A binder for this site faces a mixed chemical problem: exposed hydrophobic side chains lie among polar loops and charges of both signs, and one small protein has to complement them all. The target is a phosphotyrosine protein phosphatase I domain-containing protein from Bacillota, and the binder is a helical minibinder of 67 residues. All structures and outcomes here come from computational prediction rather than measurement, so real binding may differ.

Target sequence: MRVLFVCTGNTCRSPMAEGLLKEKIRLIGKNKEAIKVSSAGLITVDGLEASEYSIEALNDRGIDIREHRSRRLTVNMIEEADLILTMTRAHKIAVTMKSEKAIGKTYTLKEYVDDTELEMDIADPFGMDMDAYLYCAEEISKALDLVISKITGELI

Starting binder: MQEFFDELEEEIIEAMENLDEEALEELREELIEYMYENPDDEYVKLRYELYMEGFKEAKEYIRKRNQ

The binder meets the target with helices 1 and 3. Each step applies edits to the baseline, the best design so far, and is judged against it. Edits always name binder residues, and the target's residues are marked as such.

Q: What do Q2I, E17F and E60K do to the starting design?

A: Predicted affinity falls sharply. In helix 1, I2 keeps the contact with target M97, and F17 rests on target V45, which E17 only grazed. In helix 3, K60 lies against target F126 as E60 did. Binder I12 loses target I43, but such modest shifts do not explain so large a drop.

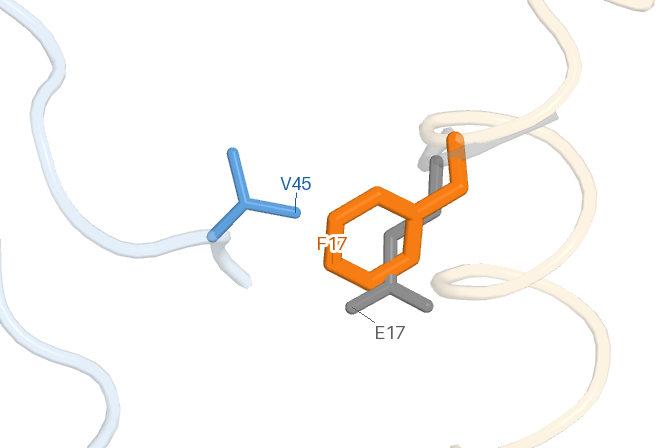
E17F beside target V45, with the old side chain in gray, the new one in orange and target residues in blue. Throughout, dashed lines are the polar contacts of just the one model drawn; the discussion ignores those that don't recur across predictions.

Q: What happens with L46W, in helix 3?

A: The design ranks far lower. Leucine sat against target A90 and I93, whereas tryptophan hydrogen-bonds to target E100, with the binder in a different pose. The large ring probably does not fit where leucine did.

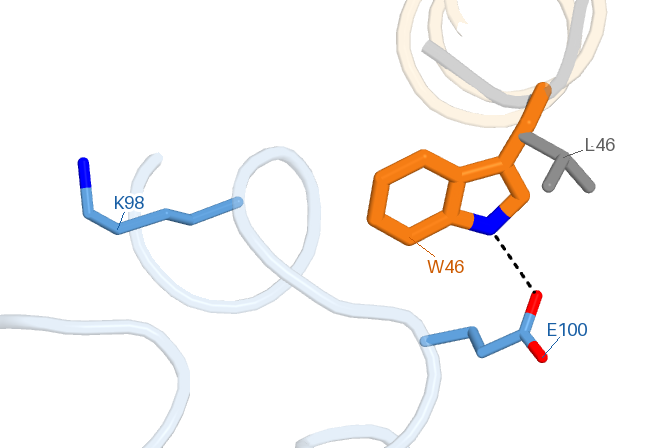
L46W with target K98 and E100, the old binder overlaid on the new pose.

Q: How does the combination of M16F, L46F and L50I fare?

A: Predicted binding is greatly reduced, and no reliable pose emerges. M16 covered target T44 and V45, L46 met target A90 and I93, and L50 nestled against target T8, L42 and I43. The replacements are all hydrophobic too, so shape may be the trouble, though no single edit can be blamed.

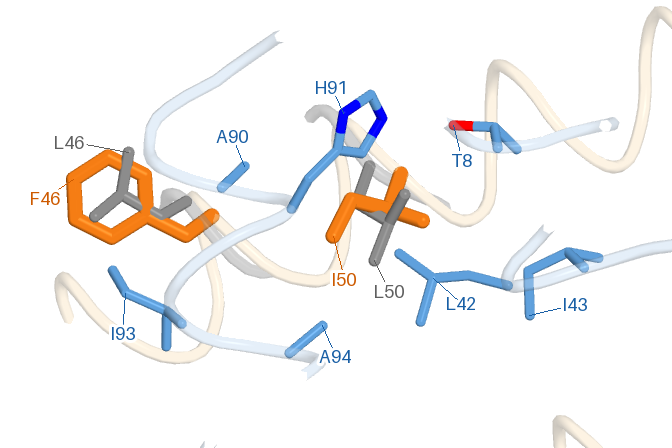
L50I and L46F among target T8, L42, I43, A90 and I93.

Q: What follows from I12W, Y43V and E53T?

A: This design ranks much lower, and its placement on the target is uncertain. Binder I12 touched target I43, and binder Y43 touched target I93. E53 made a hydrogen bond to target T8 and a salt bridge to target R13, which the short, neutral threonine could not reproduce in full. Any of the edits may contribute.

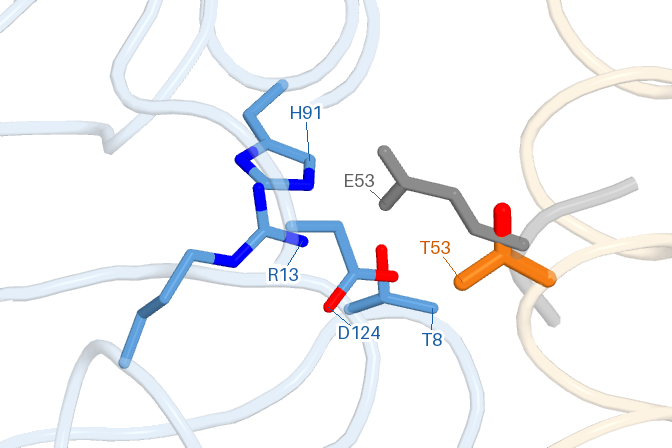
E53T with target T8, R13, H91 and D124.

Q: What is the effect of G54Y, in helix 3?

A: Predicted affinity drops steeply, leaving no dependable pose. The glycine only skims target T8 and I43. That slight contact need not mean spare room: the helix may lie too close to these loops to admit a ring.

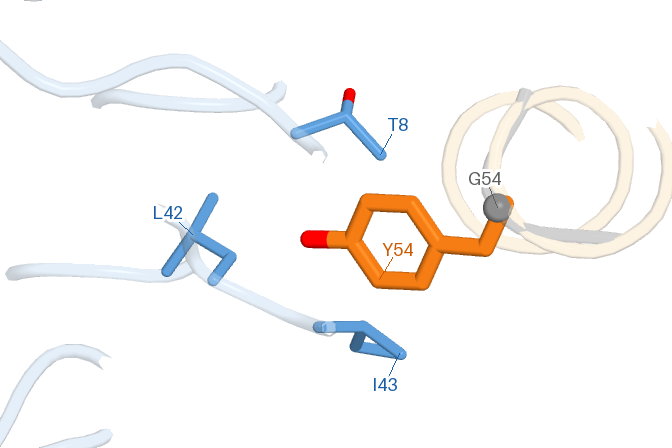
G54Y beside target T8, L42 and I43.

Q: What does E9M do in helix 1?

A: Predicted affinity is lower. Glutamate formed salt bridges with target R72 and K98. Methionine instead leans on target I43, as binder I13 now does too. The added hydrophobic contact apparently does not repay the lost charge pairing.

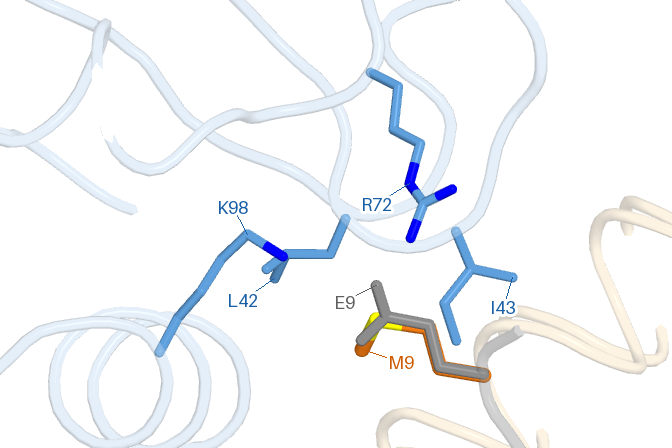
E9M with target L42, I43, R72 and K98.

Q: How do E10Q, E53Q and R65K compare with the baseline?

A: The design ranks lower. Q10 gives up the salt bridge to target R72. Q53 replaces a like-charge encounter with target D124 by a hydrogen bond, but loses target T8 and R13. R65 scarcely reached target L48, and K65 has no lasting contact. The lost charge pairs are plausible causes, though neither is isolated here.

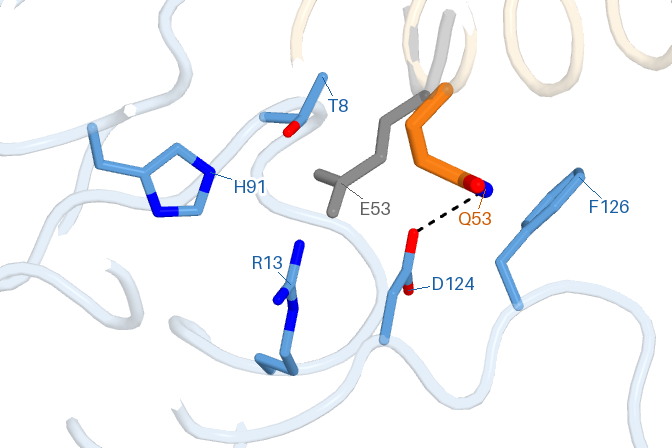
E53Q with target T8, R13, D124 and F126.

Q: What comes of I13K, in helix 1?

A: Predicted binding is improved, and this design becomes the baseline. Isoleucine lay against target R72, while lysine's long chain reaches target V45 as well. Binder D6 gains a salt bridge to target K98, although E9 loses its bridge to target R72, R47 leaves target A94, and Y61 leaves target V45. A lysine beside an arginine is not an obvious gain, and these exchanges explain it only partly.

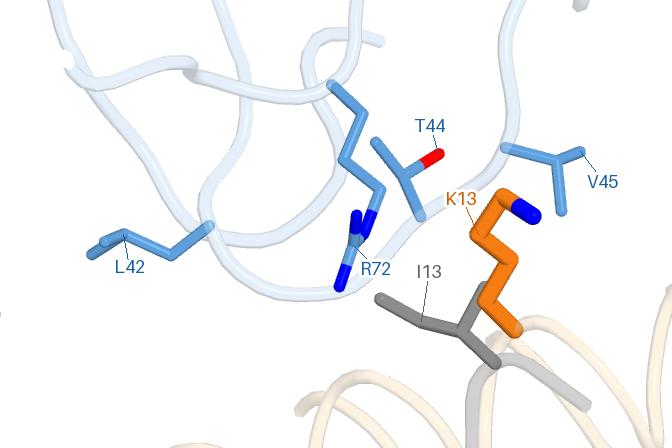
I13K with target L42, T44, V45 and R72.

Q: With I13K in place, what does K56A do?

A: Predicted binding is essentially unchanged, and the baseline stays. This helix 3 lysine hydrogen-bonded to the backbone of target F126, while alanine keeps only the packing against that residue. Binder E49 also comes near the like-charged target D121. The hydrogen bond appears dispensable.

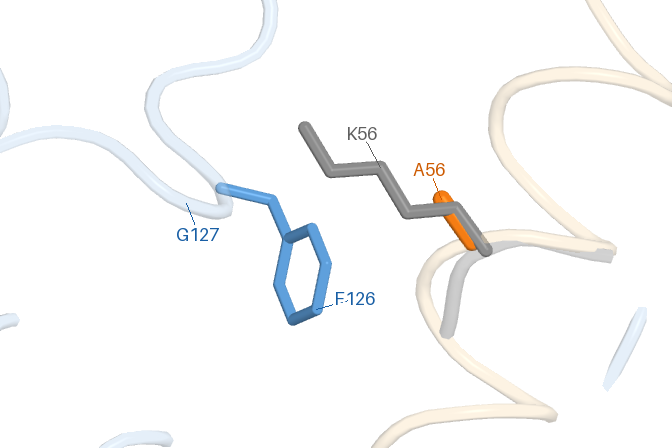
K56A beside target F126 and G127.

Q: How does E9M behave on this baseline?

A: Predicted affinity falls a long way. M9 contacts target I43, T44 and R72, but the salt bridge to target K98 is gone. Binder D6 loses target K98 too, Q2 leaves target M97, and I12 leaves target I43. New contacts from M16, E53 and E57 do not compensate, suggesting that E9 helps position helix 1.

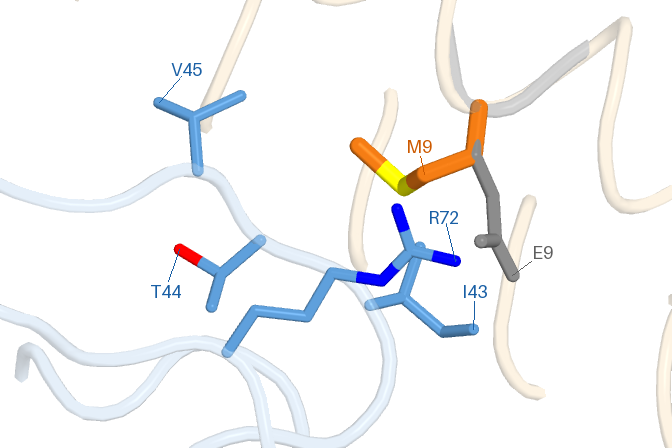
E9M with target I43, T44, V45 and R72, the old binder overlaid on the new pose.

Q: What is the result of M16K, R47L and E57F?

A: The design ranks far below the baseline. K16 keeps target V45 but loses target T44. L47 extends from target M97 to I93 and A94. F57 removes a negative charge near target D124 and covers target T8 and G9 as well as F126. Placing a charge at position 16 or a ring against the polar loop may outweigh the extra packing.

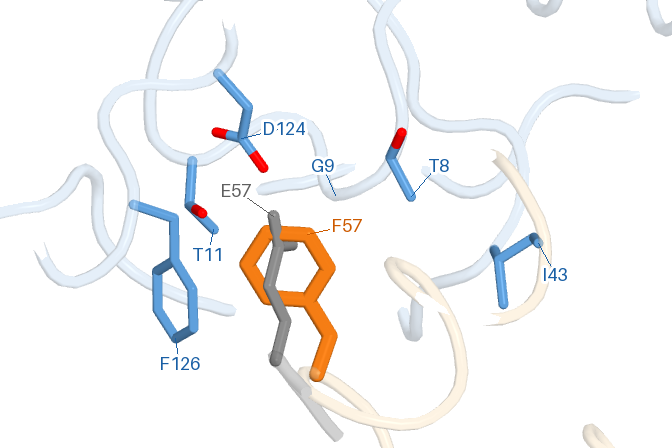
E57F with target T8, G9, T11, D124 and F126.

Q: And Q2Y, Y43I and L50Q together?

A: Predicted affinity is much lower. Y2 stays on target M97, while the smaller binder I43 keeps target M97 but loses target I93. Q50 abandons target T8, L42 and I43 for A90. Putting a polar amide in place of that leucine is a likely cost, though it is not tested alone.

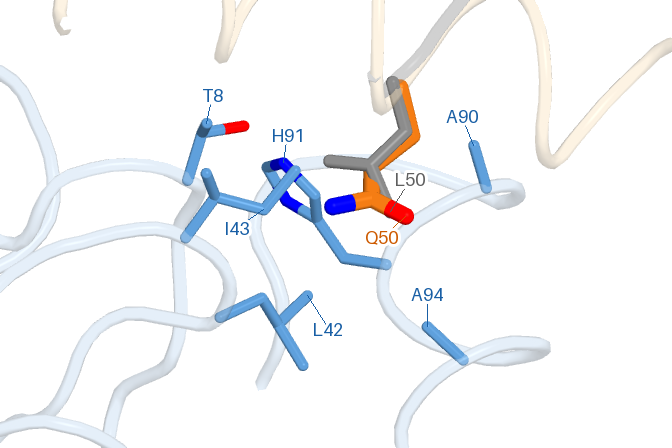
L50Q with target T8, L42, I43 and A90.

Q: Where do L46Y, E53V and K56V leave the design?

A: It ranks far lower. Y46 retains target R89 and A90, adding a hydrogen bond to the arginine and contact with target I93. V56 still touches target F126. V53, however, can neither hydrogen-bond to target T8 nor pair with target R13. That loss, the ring at 46, or both could be responsible.

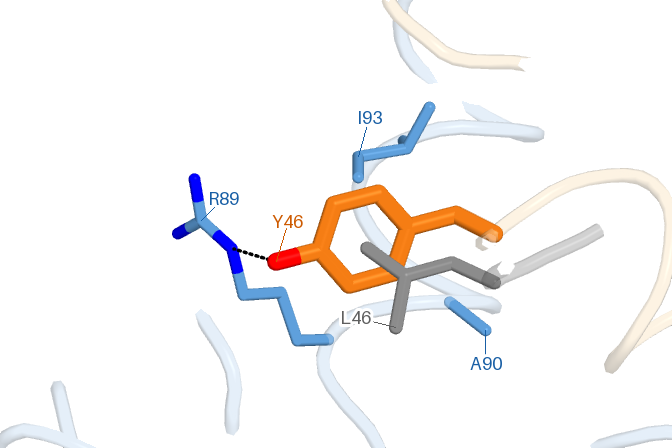
L46Y against target R89, A90 and I93.

Q: What do R47M, Y51F and K56A do in helix 3?

A: Predicted affinity rises, making this the new baseline. R47 touched target M97, whereas M47 settles across target A90, I93 and A94, a nonpolar patch suited to a flexible, uncharged chain. F51 keeps target I43 without tyrosine's hydroxyl, and A56 keeps target F126. Binder Q2 gains a hydrogen bond to the backbone of target M97, and E9 regains target R72, while D6 loses target K98 and L46 loses target R89. Since K56A alone was neutral, the gain probably comes from R47M, Y51F or both.

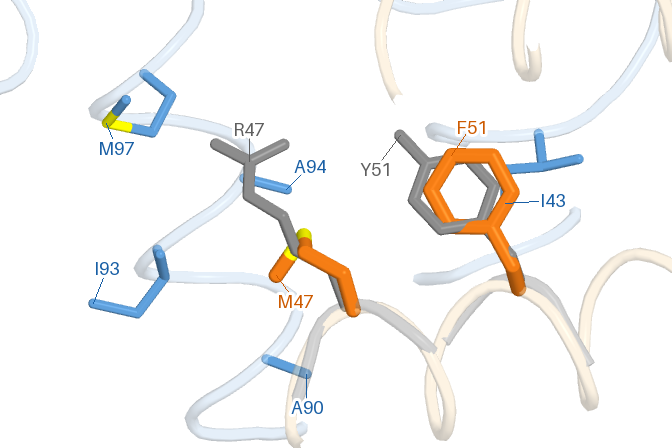
R47M and Y51F with target I43, A90, I93, A94 and M97.

Q: What happens when I12W, E42Y and G54I are added?

A: Predicted binding is strongly reduced. W12 spreads from target I43 onto T44 and V45, Y42 brings a previously unengaged position onto target I93 and M97, and I54 presses on target I43. Yet binder Q2 loses target M97 and E9 loses target K98. The added bulk may push helix 1 out of place.

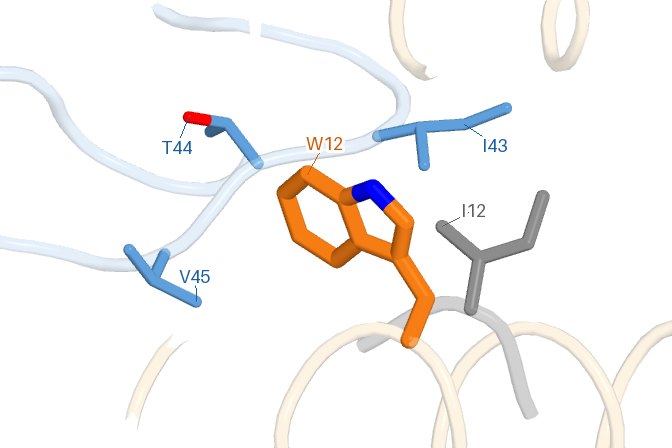
I12W against target I43, T44 and V45.

Q: What does reversing a helix 1 charge with E10R do?

A: The design ranks about the same, and the baseline is kept. The salt bridge to target R72 disappears, and R10 hardly meets that residue. This pair seems to contribute little, perhaps because surrounding water weakens it.

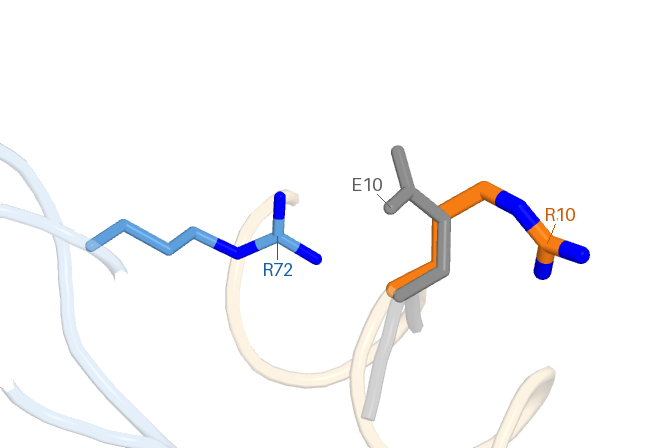
E10R beside target R72.

Q: How do E9M, I12T and E57Q fare?

A: Predicted affinity falls. M9 loses the salt bridges to target R72 and K98, while T12 still touches target I43. Q57 remains on target F126 and swaps a hydrogen bond to the backbone of target G9 for one to target D124. The decline fits the earlier E9M steps, though the other edits may share in it.

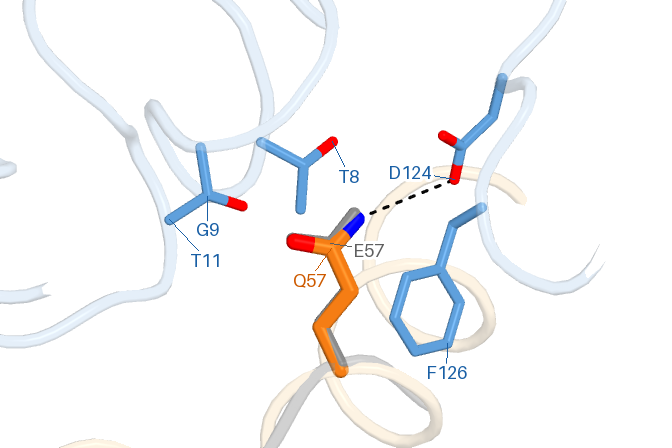
E57Q with target T8, G9, T11, D124 and F126.

The best design overall carries I13K, R47M, Y51F and K56A. It ranks higher than the start and has a confidently predicted interface.

Final binder: MQEFFDELEEEIKEAMENLDEEALEELREELIEYMYENPDDEYVKLMYELFMEGFAEAKEYIRKRNQ

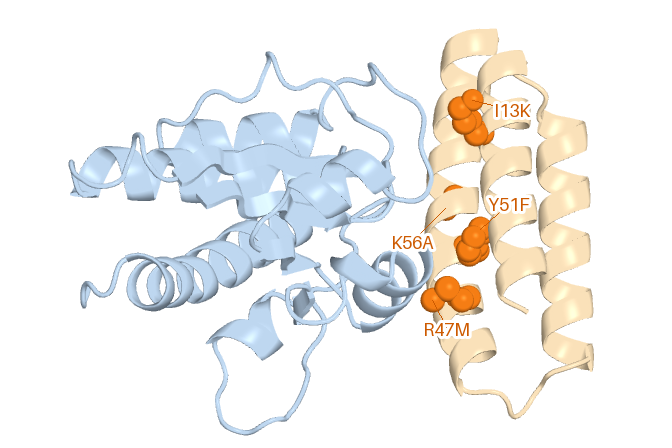
The final complex, with the target in pale blue, the binder in pale orange and side chains that differ from the start as orange spheres.

The predictions favor a hydrophobic center of moderate bulk: binder L46 and M47 on the target helix bearing A90, I93 and A94, with L50, F51 and I12 around target I43 and M16 on target T44 and V45. They also favor lysine over isoleucine at binder position 13, beside target R72.

Among the charges, glutamate at binder position 9, facing target R72 and K98, has the clearest support. E53, paired with target R13 and T8, also looks worth keeping, although it is only ever changed alongside other residues. Binder positions 10 and 56 are more tolerant.

What the predictions disfavor is a large ring at binder position 46 or 54, where leucine and glycine fare best, and trading the charge at position 9 for hydrophobic contact. On this target, touching more surface often comes with lower predicted affinity.